Mutating a nanobody against a Granulicella DUF4440 domain protein

The target is a DUF4440 domain-containing protein from Granulicella: MLSAADKREIVAVVHGFEDAWAKRDMDAFRAMLTEDCDWVNIVGMHWHGREEVTEMHRVLLEGRYKGVNVHTLSHEESEIAPGVALVVQKSQLDDFTTPDGHLVKGLQNMGIMVLVKRDGKWLIRASENSSIDPRASMKPPAQ

The starting nanobody, numbered sequentially: EVQLVESGGGVVQPGGSLRLSCVASRIDYILEYMAWYRQTPGNQRDWLATISYEGKPNYADSVKGRFTVSRDNAKNTVYLQMNSLRPEDTALYYCRDIFNNYWGQGTLVTVSS

A model of the two together, with the target as the first chain:
């Protein structure tokens, strides 16, 4: 079971990611990652290592997601081993326009982060994000 | 399908220089947001440098000041100028199309006396 102090620190990491995104603060984001962090983005690209993970987020935030912020809608955290936590979170992007002119409204994602405690600090060791398909999430398949 | 093609690798002494090039296999494919990586045996690829279409670069700390990424959009070519090469720079070097996730086959750089 996570201590109250550990839970507060883990929740701060979740919102720290949101804040770093809003400020385009890549130094803050980088500081949240383990050196060997693994990140799987919503289109299935695997980024490995703190330097790559940070750079790829910078590229997205300067390009596709310029002016677009992420918002945490929910988070559930649990300890899965001593010093290892799992966060399941739902998030939403601001509306944005694709380069070909299509408006994307309120894109929602469901994701998992694995956090590890290193030298008294909780860091992101792994993250995977999946886009929520409203049709699949709201209605069962037809029979 | 698009294949990226790296070239310019070879054997060089410590302190030497090499310039790598990256082009697309199809003449009608425009290189846009591009990156350079390297890989040693048994390890994952390491990001080195990124360059926007407009030529704005960014670098990993390990190569900043020694490597320069550049582009010539008239030739649809991206370059990596590597100076002050060290034995630890020995690796297979790849270019990557970041948004479309295309990779090259790699070009080998060996730094040895």
């Amino acid at each position: 079971m996570l201590s109250a102090a550990d839970k507060r620190e883990i929740v701060a990491v979740v919102h720290g990611f949101e804040d770093a995104w809003a400020k385009r603060d890549m130094d803050a984001f980088r500081a949240m990652l383990t050196e060997d962090c693994d990140w799987v983005n919503i289109v299935g690209m695997h980024w490995h290592g703190r330097e790559e993970v940070t750079e790829m987020h910078r590229v997205l935030l300067e390009g596709r997601y310029k002016g677009v912020n992420v918002h945490t809608l929910s988070h559930e955290e649990s300890e899965i081993a001593p010093g290892v936590a799992l966060v399941v979170q739902k998030s939403q992007l601001d509306d944005f326009t694709t380069p070909d002119g299509h408006l994307v409204k309120g894109l929602q994602n469901m994701g998992i982060m694995v956090l590890v405690k290193r030298d008294g600090k909780w860091l992101i060791r792994a993250s995977e994000n999946s886009s929520i398909d409203p049709r699949a999430s709201m209605k069962p398949p037809a029979q | 399908e698009v294949q990226l093609v790296e070239s310019g690798g070879g054997v060089v002494q410590p302190g030497g220089s090499l310039r790598l090039s990256c082009v697309a296999s199809r003449i009608d494919y425009i290189l846009e947001y591009m990156a350079w990586y390297r890989q040693t045996p048994g390890n994952q690829r390491d990001w080195l440098a990124t360059i926007s279409y407009e030529g704005k670069p960014n670098y990993a700390d390990s190569v900043k000041g020694r490597f320069t990424v550049s582009r010539d959009n008239a030739k649809n070519t991206v370059y990596l100028q590597m100076n002050s090469l060290r034995p630890e720079d020995t690796a297979l070097y790849y270019c990557r199309d970041i948004f479309n996730n295309y990779w090259g086959q790699g070009t080998l750089v060996t730094v040895s006396s």

All structures and outcomes here come from computed predictions, not binding measurements.

The first mutant was Y33L+T50R+R96Y, with one mutation in each CDR. The starting nanobody had no reliable placement on the target, so the old residues had no assignable contacts. Predicted binding was weaker. The mutant could not be placed either, leaving no structural explanation, and the start remained the running best.

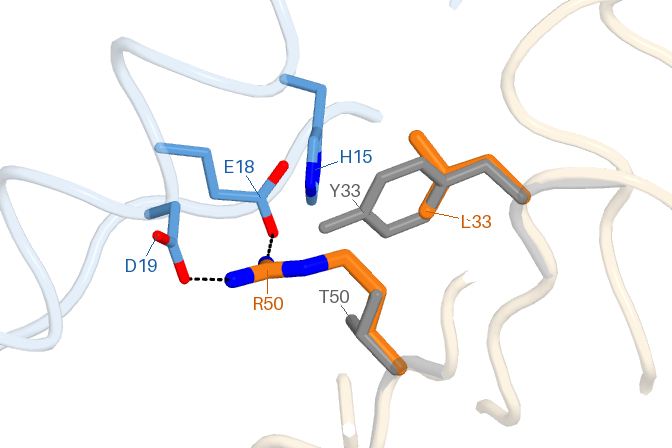
T50R and Y33L near target H15, E18 and D19, with the old binder overlaid on the new pose, old side chains gray, new ones orange and target residues blue. Here and below, any dashes link polar atoms that lie close in one sampled model; only those that persist from model to model count as bonds in the text.

T50N+F99V was also made from the unplaced start. Predicted affinity increased, and this became the running best. In the defined pose that emerged, binder N50 hydrogen-bonded to the backbone of target E55 and rested against V59, while binder V99 lay against target R64. An amide suits an exposed backbone group, but either mutation could have driven the gain.

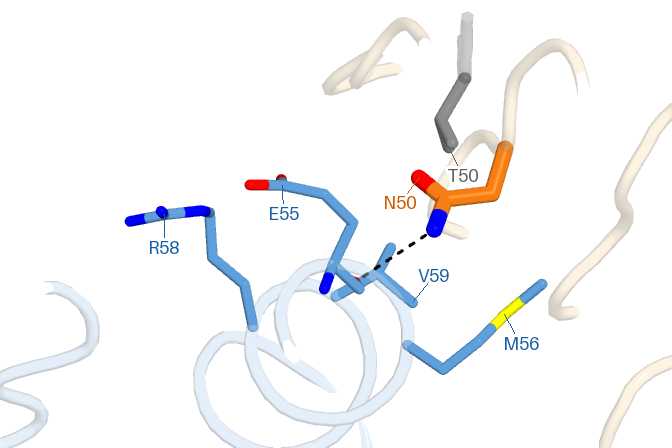
T50N with target E55, M56, R58 and V59.

In Y33Q+S52T+D97V, the old Y33 had contacted target L60, G63 and R64, hydrogen-bonding to the R64 backbone. Binder S52 and D97 had only grazed target V59 and M45, respectively. Predicted binding was much weaker, with no dependable pose. Polar glutamine may have suited the greasy V59/L60 patch poorly, though it was not tested alone.

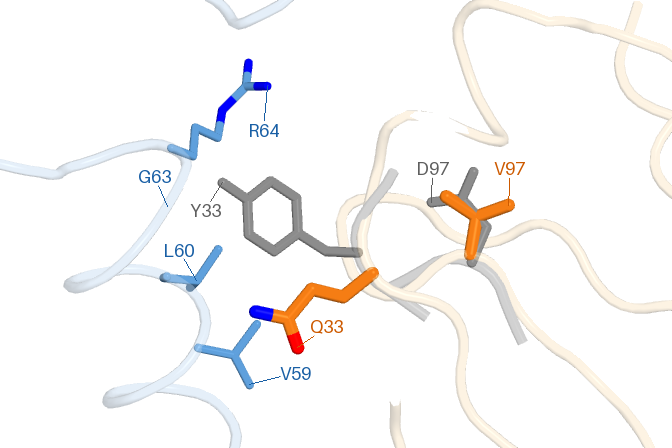
Y33Q and D97V with target V59, L60, G63 and R64.

I30T+Y33V+V99L replaced that same tyrosine, along with I30, which had no consistent partner, and V99, which touched target R64. The combination was expected to help and was carried forward. Binder T30 met target D100, V33 sat on V59, and L99 stayed against R64. Binder E32 also gained a salt bridge to target R64, and N50 reached M56. The tyrosine's hydrogen bond thus looked dispensable, and a smaller residue may have let the neighbors settle closer.

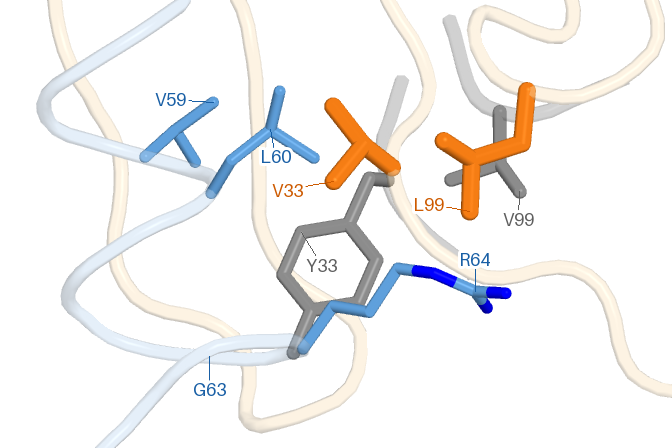
Y33V and V99L with target V59, L60, G63 and R64.

Next came T30N+Y59K+L99D. Binder T30 had touched target D100, Y59 had brushed E51, and L99 had leaned on R64. Predicted affinity decreased sharply and the pose became uncertain. Aspartate beside arginine sounds attractive, but position 99 may need to cover the nonpolar part of that side chain. The other mutations could also be responsible.

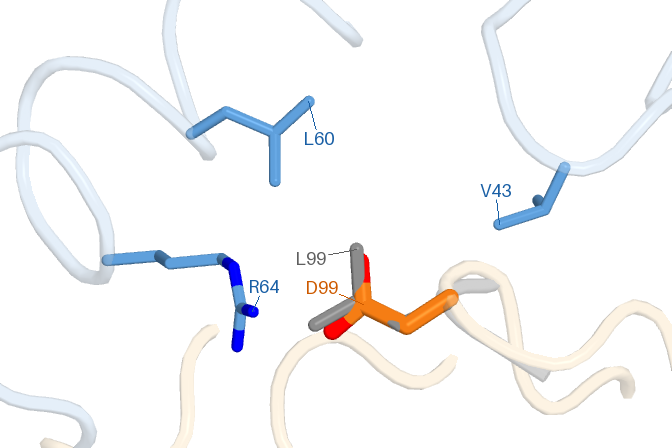
L99D overlaid on the earlier pose, with target V43, L60 and R64.

E32I+Y53I+N58Y altered binder E32, which paired with target R64 and touched P99, Y53, which also touched P99, and N58, which lay against E55. Predicted binding was weaker, and no trustworthy placement remained. Removing the salt bridge and the aromatic ring beside the proline were both plausible costs.

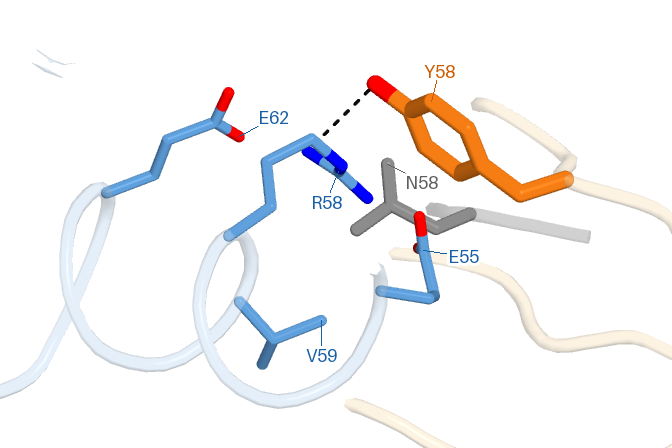
N58Y with target E55, R58, V59 and E62.

The single mutation Y59E replaced a binder tyrosine that only skimmed target E51. It was expected to hurt badly, and the nanobody could no longer be placed reliably. So light a contact does not explain this well. Repulsion from the acidic helix carrying E51 is possible, as is lost support for the nanobody's own CDR2.

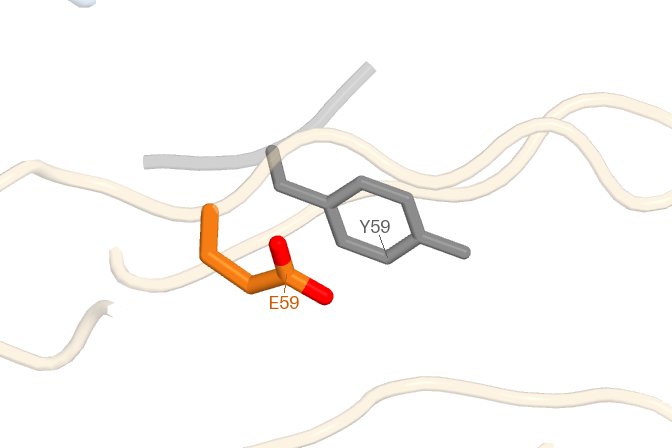
Y59E, with no target residue close enough to be drawn.

Y53E+N58I+N101R changed the binder residues lying against target P99, E55 and M45, respectively. Predicted affinity decreased greatly, without a credible pose. Charged groups beside proline and methionine, and a hydrocarbon beside glutamate, could each have been a mismatch.

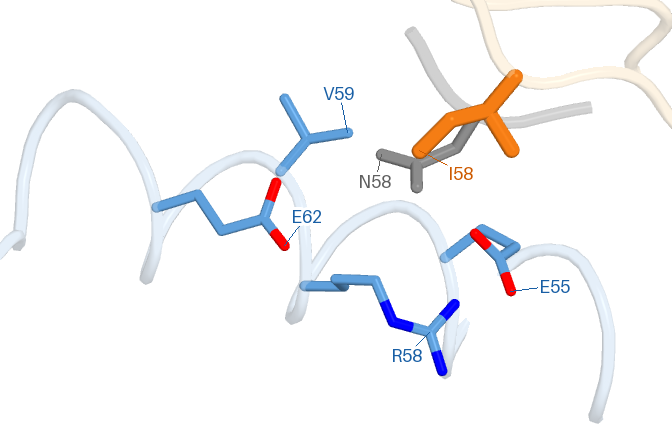
N58I with target E55, R58, V59 and E62.

With E32T+N50R+N58H, the old contacts were binder E32 with target R64 and P99, N50 with the E55 backbone, M56 and V59, and N58 with E55. Predicted binding was far weaker and the placement unresolved. Arginine may have been too large for the snug site at 50, although the salt bridge was removed at the same time.

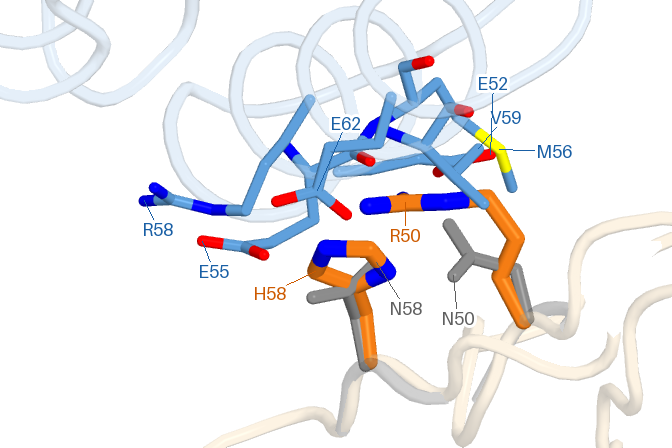
N50R and N58H overlaid on the earlier pose, with target E55, M56, V59 and E62.

I98F changed only the CDR3 isoleucine that nestled against target M45 and M56. Predicted affinity decreased steeply, and the pose lost its definition. Both side chains are hydrophobic, so shape was the likelier problem: the methionines probably left too little room for a ring.

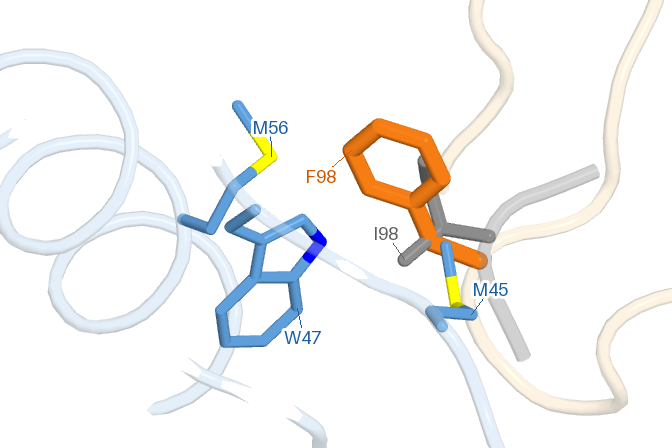
I98F with target M45, W47 and M56.

E32D+N50E shortened the binder acid paired with target R64 and replaced the asparagine bonded to the E55 backbone. This was expected to hurt considerably, and it gave no reliable pose. Glutamate lacks asparagine's side-chain hydrogen-bond donor and would bring negative charge to an acidic helix, making N50E the chemical suspect.

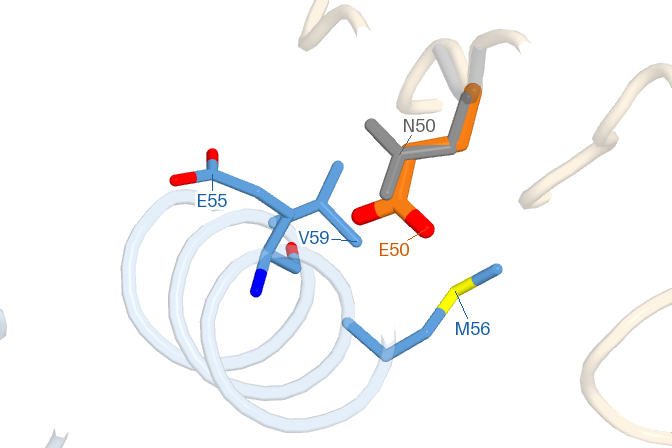
N50E overlaid on the earlier pose, with target E55, M56 and V59.

In P57G+R96I+I98V, binder P57 had no regular partner, R96 touched target M45, and I98 touched M45 and M56. Predicted binding was much stronger, making this the running best. I96 and V98 kept their predecessors' contacts, G57 still had none, and the binder's framework Y37 now reached both methionines. Compact, uncharged side chains may have let this hydrophobic patch close up, though a contribution from glycine's flexibility cannot be excluded.

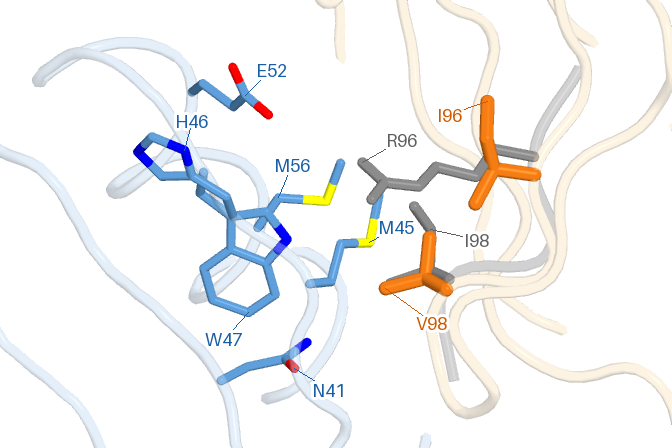
I98V and R96I with target M45, W47, E52 and M56.

E32D was then tried alone, at the binder glutamate that bridged to target R64 and touched P99. Predicted affinity increased, and the mutation was kept. D32 retained both interactions and also packed against R64. Binder T30 gained target P99 and L99 gained L60, while N58 no longer rested on E55. The shorter acid probably drew the loops closer. This also pointed to N50E as the earlier pair's problem, although the background had changed.

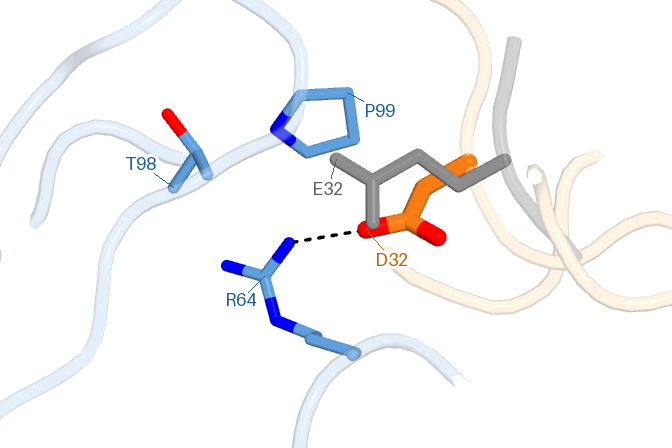
E32D with target R64, T98 and P99.

S52F+N100G involved marginal contacts: binder S52 just reached target V59 and G63, and N100 just reached V43. Predicted binding was far weaker, with the placement in doubt. A lightly touching serine may still have little room around it, and glycine may have loosened CDR3.

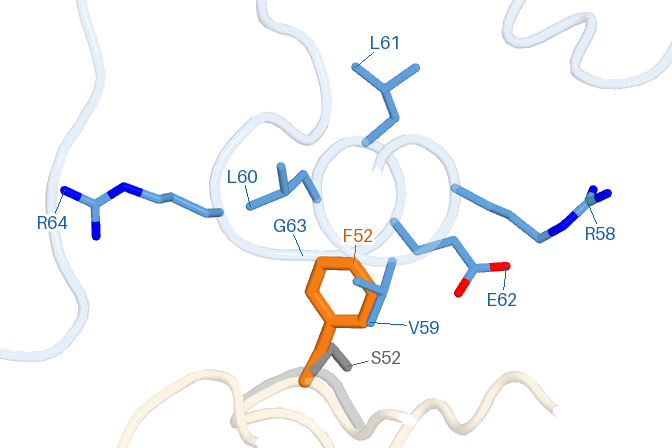
S52F overlaid on the earlier pose, with target V59, E62, G63 and R64.

D32G+N100R+Y102R replaced binder D32, which engaged target R64 and P99, N100 at the edge of V43, and Y102, which had no lasting contact. The set was expected to hurt, although a pose survived. G32 lost its partners, R100 only grazed V43, and R102 found nothing. Binder V33 gained target L60 and V98 gained target W47, but binder T30 left P99 and N58 lost a hydrogen bond to E62. The missing salt bridge was a likely cost.

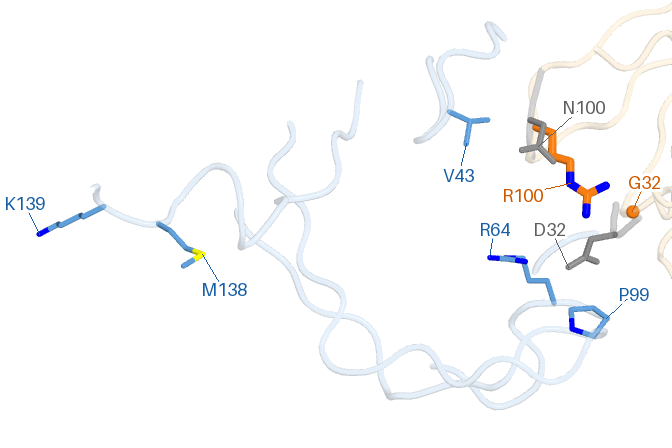
D32G and N100R with target V43, R64 and P99.

For D32N+L99F+N101H, the old binder residues were D32 on target R64 and P99, L99 on L60 and R64, and N101 on M45. Predicted affinity decreased markedly, and no convincing pose was found. Asparagine cannot form the salt bridge, but since glycine at 32 had preserved a pose, crowding by the new rings may have added to the loss.

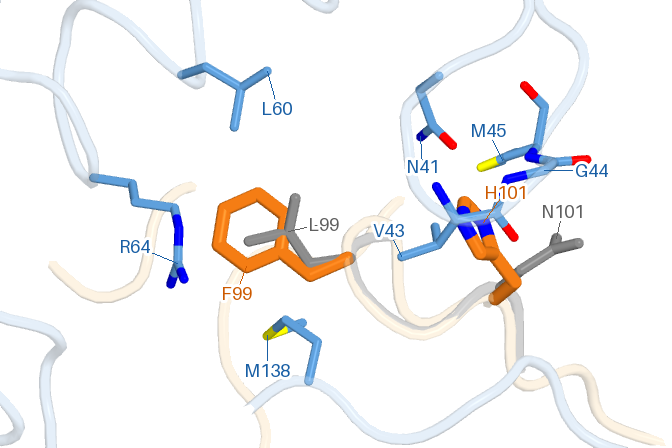
L99F and N101H overlaid on the earlier pose, with target V43, M45, L60 and R64.

N50D+Y53W+N101V changed binder N50, which held the target's E55 backbone and touched V59, Y53 on P99, and N101 on M45. Predicted binding was much weaker, and the nanobody's position became unclear. Like glutamate, aspartate at 50 swaps a donor for a negative charge, but the other mutations shared the suspicion.

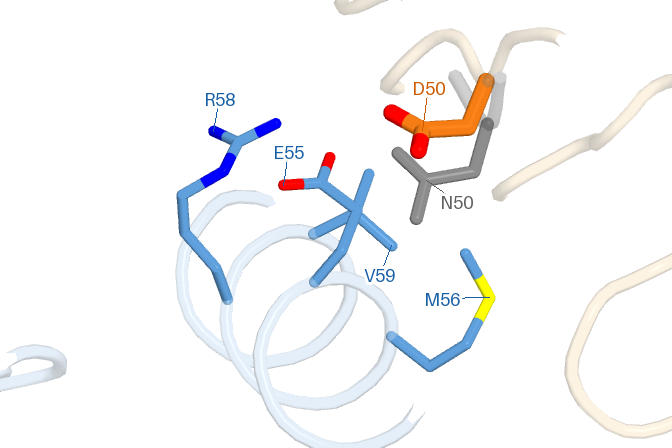
N50D with target E55, M56, R58 and V59.

The best design overall was the mutant made with E32D alone. It carried I30T+E32D+Y33V+T50N+P57G+R96I+I98V+F99L relative to the start, with a confidently modelled interface and far stronger predicted binding.

Its sequence was: EVQLVESGGGVVQPGGSLRLSCVASRIDYTLDVMAWYRQTPGNQRDWLANISYEGKGNYADSVKGRFTVSRDNAKNTVYLQMNSLRPEDTALYYCIDVLNNYWGQGTLVTVSS

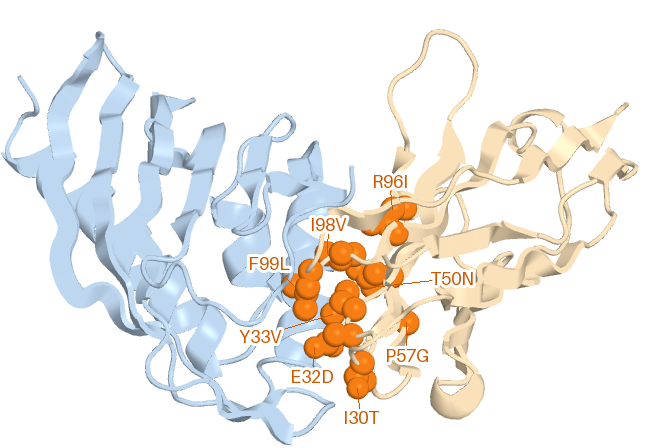
The final complex, with the target pale blue, the binder pale orange and side chains that differ from the start as orange spheres.

For this target, the predictions favor compact aliphatic side chains on its hydrophobic patches: binder I96 and V98 against target M45, with V98 also on M56, V33 on V59, and L99 on L60 and R64. They favor an acid at binder position 32 facing target R64, preferably aspartate, and asparagine at 50 for the E55 backbone. Binder T30 and Y53 covered target P99, and N101 bordered M45. Along the target's acidic helix, binder Y37 hydrogen-bonded to E52, binder W47 lay across E51, E52, E55 and M56, and binder K56 and N58 engaged E62, though none of these supporting residues was tested alone.

The predictions most clearly disfavor phenylalanine at binder position 98 and glutamate at 59, each a large loss by itself. On the less certain evidence of combined mutations, they also argue against a charge at 50, bulk at 52, an acid or ring at 99, removing the charge at 32, and replacing Y53, N58 or N101.